Target, a bacterial glutaredoxin family protein: MTGSPHITFVTRDRCSICEDLHERVLAHTKRLGIDVVTVDVDTDPALLERYGHTVPVLLRADGTVLAAGRVSTPSLLVALVAAKRSNR

Starting design, a 72-residue minibinder: QNLTPDELANGAYYYLNNGKGISEEDRDLIRRFFRATELVAKGGDEFVDELEEAIEKATRLVRKLMAAEAAQ

A model of the two together, with the target as the first chain:
């Protein structure tokens, strides 16, 4: 379905910091050519066990945590550049 | 050896404001890193390559500064 780099955005309903980060992630990934897979932490028991206390979480394709929680703009862009470069 | 995104951003901010023995050239390097993040954040897609280069340079600088501080 995708031939470009992707990241996973782990989120939760009714979470204001999740919504804020999601908006910023979508805006920047569109421009950087990074596909985003969005998953609700509450729909997957494995995700809930691992990330239920730390959402929102931005994951590299290999599962490495790139960012979590409240994420500054510089940190977010560094994370997205790292994701873009490692997908080769 | 590599810095996480938070480690880089927070380290760059720390040394820009509190760095001992950091040259003006090194301060300018850090300022360009933050400027590049702002330009890309504001929709400056033409600055993405500059941001990538600035990240590489800032990473090397912050790692050097952290190592020097740890060796005290």
């Amino acid at each position: 379905m995708t031939g470009s780099p992707h990241i996973t955005f782990v989120t939760r309903d009714r979470c204001s910091i999740c919504e804020d980060l999601h908006e910023r992630v979508l805006a920047h990934t569109k421009r950087l050519g990074i596909d985003v897979v969005t998953v609700d932490v509450d729909t997957d028991p494995a995700l809930l066990e691992r990330y239920g206390h730390t959402v929102p979480v931005l994951l590299r394709a290999d599962g490495t945590v790139l960012a979590a929680g409240r994420v500054s703009t510089p940190s977010l862009l560094v994370a997205l550049v790292a994701a873009k470069r490692s997908n080769r | 050896q590599n810095l996480t995104p938070d480690e880089l951003a927070n380290g760059a901010y720390y040394y820009l404001n509190n760095g001992k023995g950091i040259s003006e050239e090194d301060r300018d390097l850090i300022r360009r890193f933050f400027r590049a993040t702002e330009l890309v954040a504001k929709g400056g897609d033409e600055f993405v390559d500059e941001l990538e280069e600035a990240i590489e340079k800032a990473t090397r600088l912050v790692r050097k500064l952290m190592a020097a501080e740890a060796a005290q």

The site centred on the target helix bearing Pro74, Ser75, Leu77, Val78 and Val81, a largely hydrophobic surface bordered by the basic Lys84 and Arg85. Another target helix contributed Arg31 and Leu32. All three binder helices touched the site, and every change was made in the binder. The structures and outcomes described here come from computation, and none was measured.

## Step 1: Phe33Leu

Phe33Leu shortened a helix 2 side chain that rested on target Pro74 and Val78. The change was predicted to weaken binding greatly and was dropped. The variant could not be placed reliably, suggesting that the starting arrangement depended on the ring's bulk.

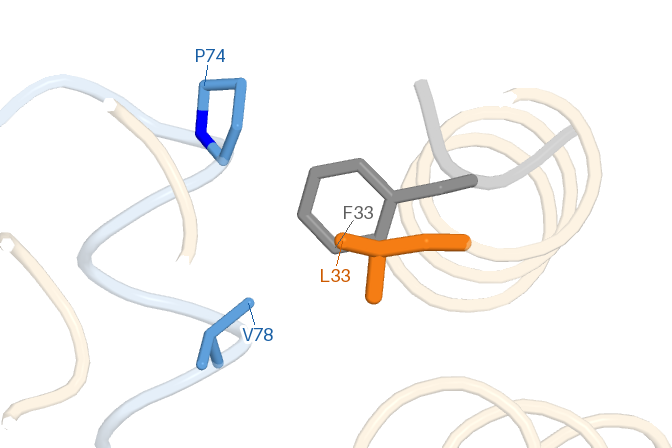
Phe33Leu beside target Pro74 and Val78, with the old side chain gray, the new one orange and target residues blue. Here and below, any dashes link polar atoms that lie close in one sampled model; the description keeps to bonds found in a majority of the models.

## Step 2: Gly43Ala

Gly43Ala added a methyl group at the end of helix 2, where glycine had grazed target Arg31. It was predicted to strengthen binding and was kept. Ala43 made no lasting target contact, but binder Asp45 moved its salt bridge from target Arg31 to Lys84. Binder Val40 traded contacts with target Arg31 and Leu77 for Leu32, and binder Val48 reached target Val81. Alanine may have acted indirectly by stiffening the helix end.

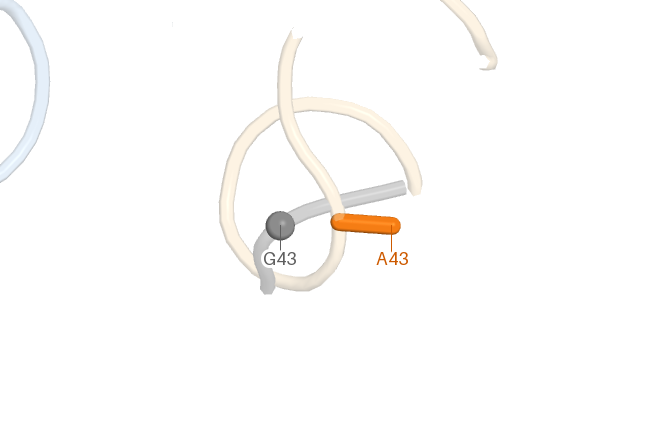
Gly43Ala, with the old binder overlaid on the new pose and no target residue close enough to show.

## Step 3: Ala9Asp, Phe33Trp, Gly44Thr, Asp49Met

Ala9 had contacted target Pro74 and Ser75, and Phe33 target Val78. Gly44 had brushed target Arg31 and Leu32, while Asp49 paired with target Arg85. Together, the changes were predicted to weaken binding sharply and were discarded. No dependable pose emerged. A carboxylate in the snug space of Ala9 was one plausible cause, though it was not tested alone.

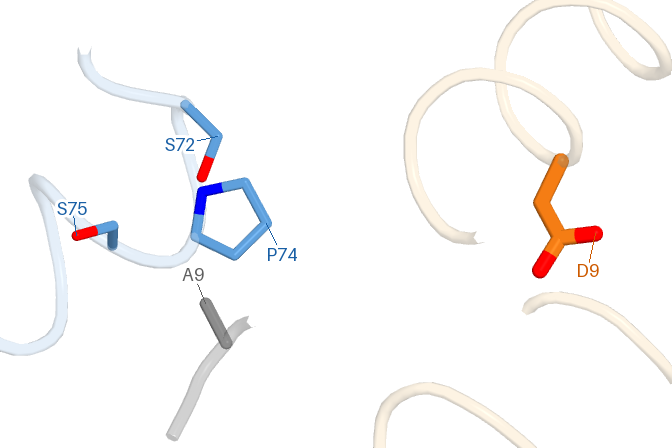
Ala9Asp overlaid on the earlier pose, near target Ser72, Pro74 and Ser75.

## Step 4: Asp6Trp, Ala41Glu, Ile55Arg

Asp6 had hydrogen-bonded to target Ser75, Ala41 had a backbone hydrogen bond with target Arg31, and Ile55 lay against target Val78 and Val81. Binding was predicted to weaken, so the Gly43Ala design stood. Trp6 only grazed target Ser75, Glu41 met target His28 and Leu77, and Arg55 retained only target Val78. Binder Leu8 and Ala9 also lost contacts. Lost hydrogen bonds and a charge on the hydrophobic patch may both have contributed.

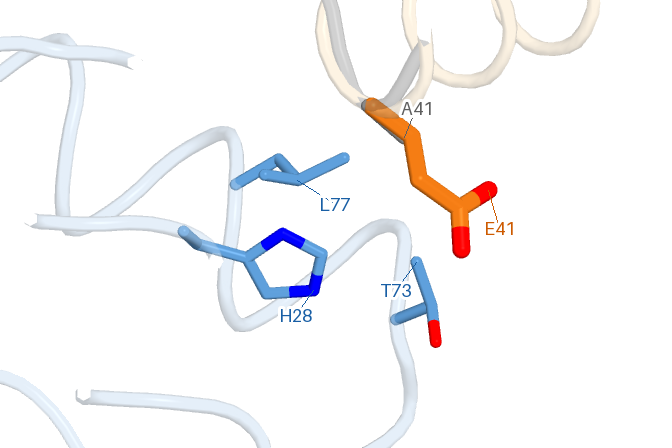
Ala41Glu with target His28, Thr73 and Leu77.

## Step 5: Asp6Ser, Ala41Leu, Lys42Glu, Asp49Glu

Asp6 and Ala41 had hydrogen-bonded to target Ser75 and Arg31, respectively. Lys42 had skimmed that arginine, and Asp49 paired with target Arg85. The set was predicted to weaken binding markedly and was not kept. Ser6 preserved the hydrogen bonds, Leu41 and Glu42 had backbone bonds with target Arg31, and Leu41 added target His28 and Thr73. However, Glu49 lost the salt bridge, and binder Val48 and Leu51 left target Val81 and Leu77, losses that perhaps outweighed the gains.

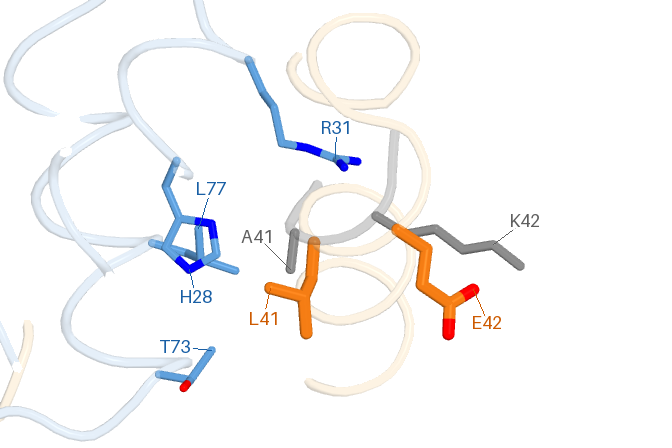
Ala41Leu and Lys42Glu with target His28, Arg31, Thr73 and Leu77.

## Step 6: Ala41Met, Lys42Arg, Glu52Phe

Ala41 and Lys42 had adjoined target Arg31, while Glu52 in helix 3 formed a salt bridge with target Arg85. These changes were predicted to weaken binding severely and were dropped. The resulting pose was uncertain. Removing an acid opposite the target's basic edge may have mattered, but its share could not be separated.

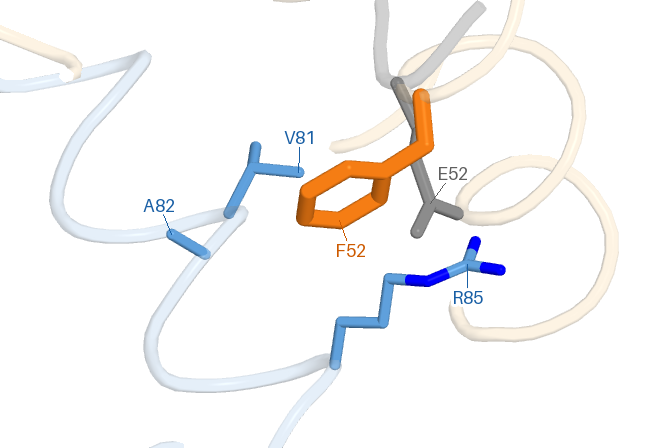
Glu52Phe with target Val81, Ala82 and Arg85.

## Step 7: Phe34Val, Asp45Trp, Asp49Glu

Phe34 had covered target Pro74, and Asp45 and Asp49 paired with target Lys84 and Arg85. The combination was predicted to weaken binding, leaving the best design so far unchanged. Trp45 settled against target Arg31 and Leu32, but Val34 and Glu49 made no stable contact, and helix 1 loosened at target Ser75. The new packing apparently did not repay the lost ring contact and salt bridges.

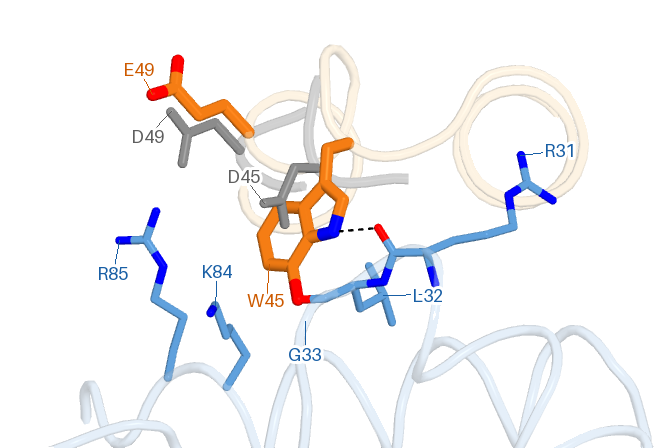
Asp45Trp and Asp49Glu with target Arg31, Leu32, Gly33, Lys84 and Arg85.

## Step 8: Pro5Val, Lys42Arg, Val48Ala, Glu52Lys

Pro5 had sat on target Ser75, Val78 and Ala79, and Val48 on target Val81 and Lys84. Lys42 had brushed target Arg31, and Glu52 paired with target Arg85. Binding was predicted to weaken greatly, and the variant was set aside. It had no reliable placement. Possible causes included reduced hydrophobic packing and repulsion between binder Lys52 and target Arg85.

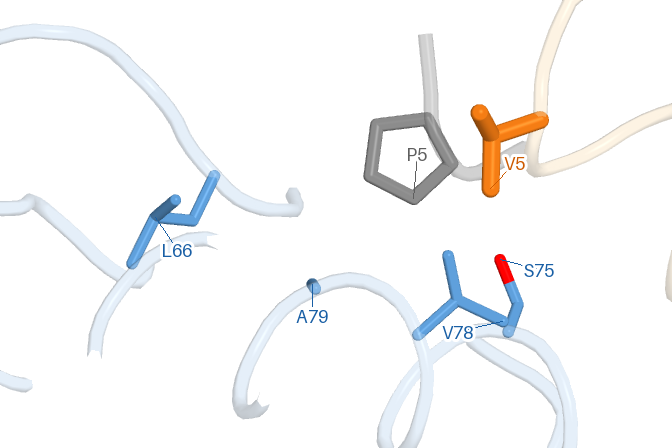
Pro5Val with target Leu66, Ser75, Val78 and Ala79.

## Step 9: Pro5Thr, Asp45Gly, Leu51Lys

Pro5 had touched target Ser75, Val78 and Ala79, the loop residue Asp45 paired with target Lys84, and Leu51 covered target Leu77 and Val81. Replacing them was predicted to weaken binding sharply, so all three stayed. No trustworthy pose was found. Lysine would be costly to bury against hydrophobic residues, although the other changes could also have been responsible.

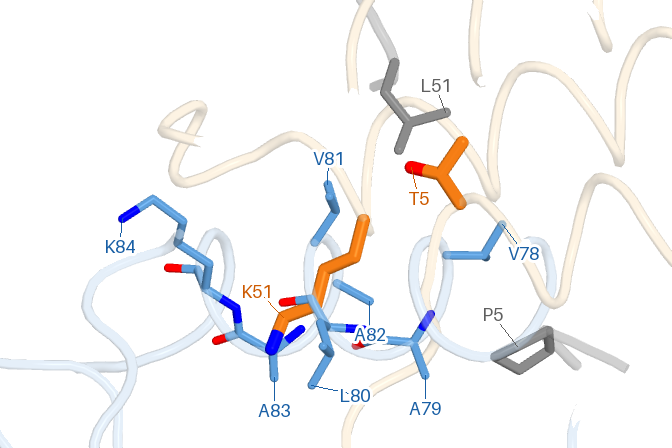
Pro5Thr and Leu51Lys overlaid on the earlier pose, beside target residues Val78 through Lys84.

## Step 10: Thr4Ser

Thr4Ser removed a methyl group just before helix 1, from a residue with no persistent target contact. Predicted binding was essentially unchanged, and threonine was retained. Ser4 did not engage the target either, which probably explained the indifference.

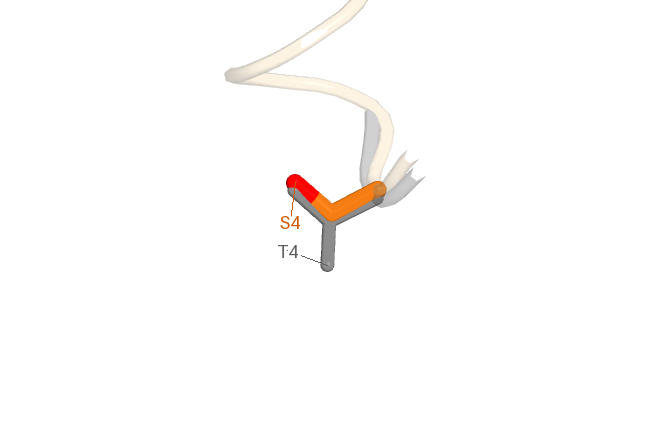
Thr4Ser, with no target residue close enough to show.

## Step 11: Asp6Ala, Asn10Asp, Phe33Leu, Lys57Arg

Asp6 had hydrogen-bonded to target Ser75 and Phe33 touched target Val78, whereas Asn10 and Lys57 had no regular target partner. The set was predicted to strengthen binding and gave the new best design so far.

Ala6 formed a backbone-to-backbone hydrogen bond with Leu66 in a target strand and nestled against target Ala67 and Ser75. Asp10 took over hydrogen bonding to that serine. Binder Thr4 reached target Val65 and Leu66, and binder Pro5 also met Leu66, while helix 1 gave up some contacts with the target helix. The smaller residue at position 6 may have let the backbone approach the strand, though no change was isolated. Leu33, unfavorable alone in step 1, only grazed target Val78; the new contacts perhaps made the ring dispensable.

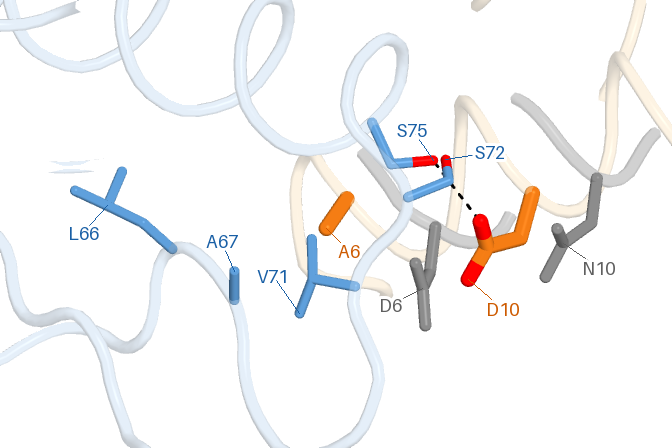
Asp6Ala and Asn10Asp with target Leu66, Ala67, Val71, Ser72 and Ser75.

## Step 12: Asp26Glu, Leu29Ile, Met66Arg

Binder Asp26 and Leu29 in helix 2 and Met66 in helix 3 had no sustained target contact. Changing them was predicted to weaken binding greatly, and the variant was discarded. Their replacements also stayed off the target, so the contacts did not explain the result.

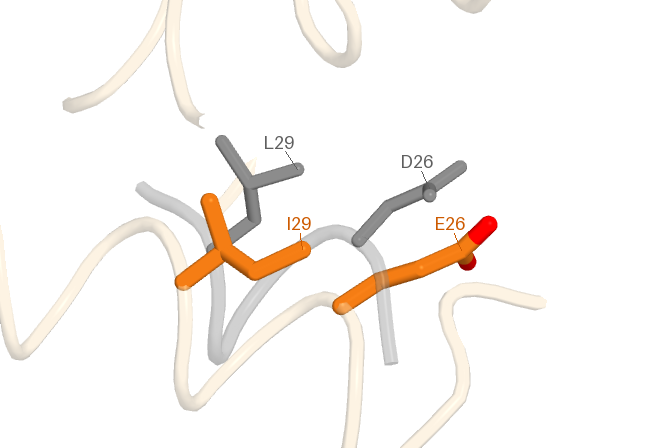
Asp26Glu and Leu29Ile, with no target residue close enough to show.

## Step 13: Ala41Lys, Asp45Leu, Ile55Leu

Ala41 had a backbone hydrogen bond with target Arg31, Asp45 paired with target Lys84, and Ile55 rested on target Val78 and Val81. The changes were predicted to weaken binding severely and were not adopted. Leu45 touched target Leu32 in place of the salt bridge, while Lys41 and Leu55 disengaged. Any of these losses could have counted, and that at position 55 hinted that shape mattered as well as hydrophobicity.

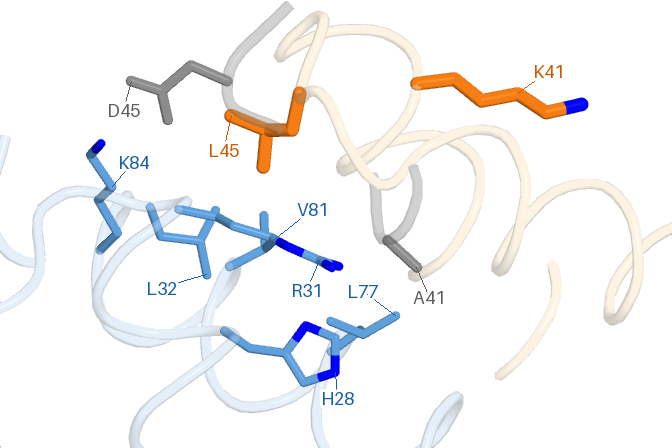
Asp45Leu and Ala41Lys with target His28, Arg31, Leu32, Leu77, Val81 and Lys84.

## Step 14: Thr4Ser, Gly11Arg, Ala36Leu

Thr4 now lay on target Val65 and Leu66, while Gly11 in helix 1 and Ala36 in helix 2 had no stable target contact. Binding was predicted to strengthen, and all three changes were carried forward. Ser4 kept the same partners, Arg11 and Leu36 gained none, and binder Leu51 lost target Leu77. The contacts offered no explanation, although replacing a helical glycine may have steadied the binder.

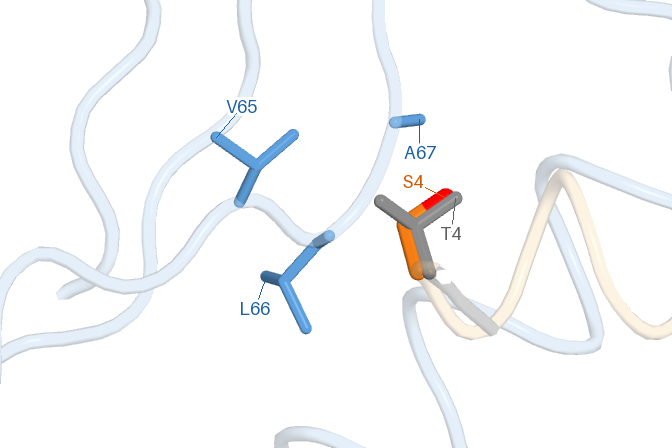
Thr4Ser with target Val65, Leu66 and Ala67.

## Step 15: Ala9Pro

Ala9Pro altered a helix 1 residue that contacted target Ser75 and Val78. It was predicted to weaken binding sharply, so alanine stayed. Pro9 kept both partners and added target Pro74, but binder Ser4 and Pro5 lost their hold on the target's Val65 and Leu66 segment. Proline lacks the amide hydrogen used in helical bonding and probably distorted this end of the binder.

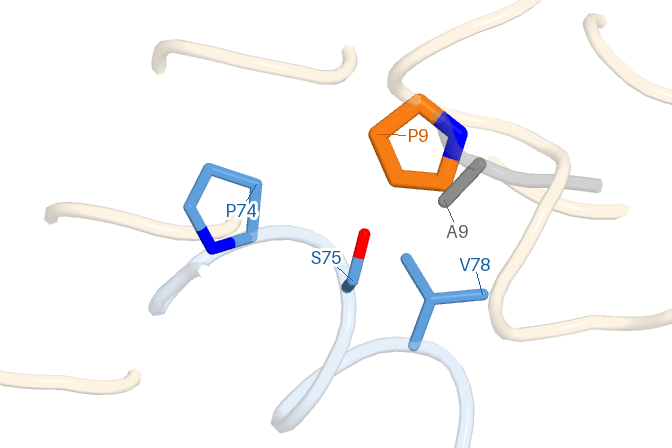
Ala9Pro with target Pro74, Ser75 and Val78.

## Step 16: Glu56Asp

Glu56Asp shortened a helix 3 acid that formed a salt bridge with target Arg85. The change was predicted to leave binding about the same and was not taken up. Asp56 preserved the bridge, suggesting that charge mattered more than length here.

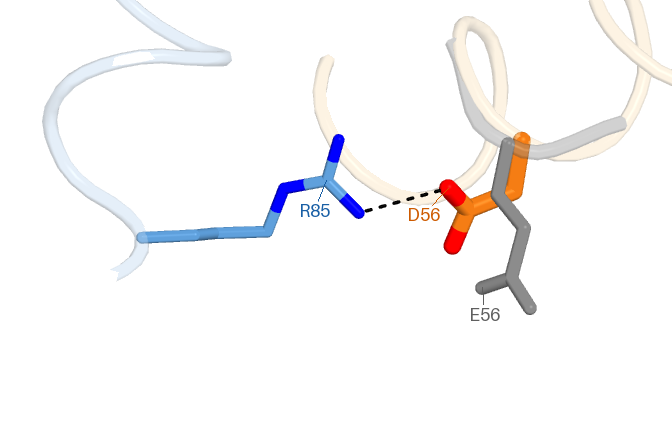
Glu56Asp with target Arg85.

## The resulting design

The best design overall came from step 14: QNLSPAELADRAYYYLNNGKGISEEDRDLIRRLFRLTELVAKAGDEFVDELEEAIERATRLVRKLMAAEAAQ

It carried Thr4Ser, Asp6Ala, Asn10Asp, Gly11Arg, Phe33Leu, Ala36Leu, Gly43Ala and Lys57Arg. Together these were predicted to strengthen binding greatly over the start, and the interface was modelled with confidence.

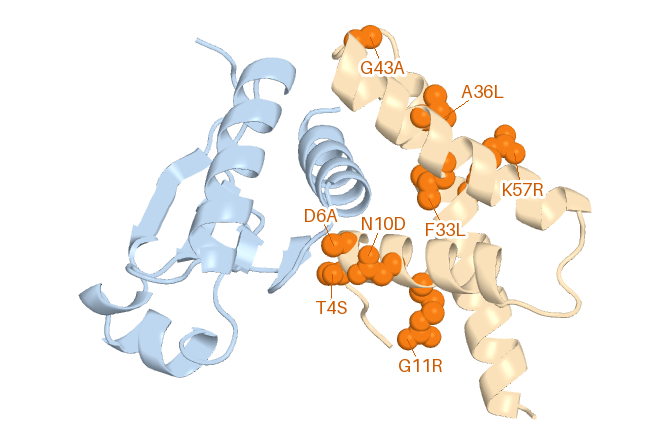
The final complex, with the target pale blue, the binder pale orange and side chains that differ from the start as orange spheres.

## What the target wanted

The predictions favored hydrophobic cover for the target helix, with binder Phe34 and Thr37 over target Pro74, binder Leu51 and Ile55 over the target's Val78 and Val81 patch, and binder Val48 against target Lys84. They also favored acids at the basic edge: binder Glu52 paired with target Arg88, and either acid at binder position 56 with target Arg85. Binder residues 41 and 42 held target Arg31 through backbone hydrogen bonds.

Near the binder's N-terminus, the favored side chains were compact. Ser4, Pro5 and Ala6 lay along target Val65 to Ala67, while binder Ala9 and the hydrogen-bonding Asp10 met target Ser75. Alanine was also preferred to glycine at binder position 43, away from direct contact.

The predictions disfavored proline at binder position 9, and accepted Leu33 only alongside other changes. Less certainly, because the changes came in groups, they argued against charges at binder positions 9, 51 and 55, larger residues at 41, and replacing the acids at 45, 49 and 52.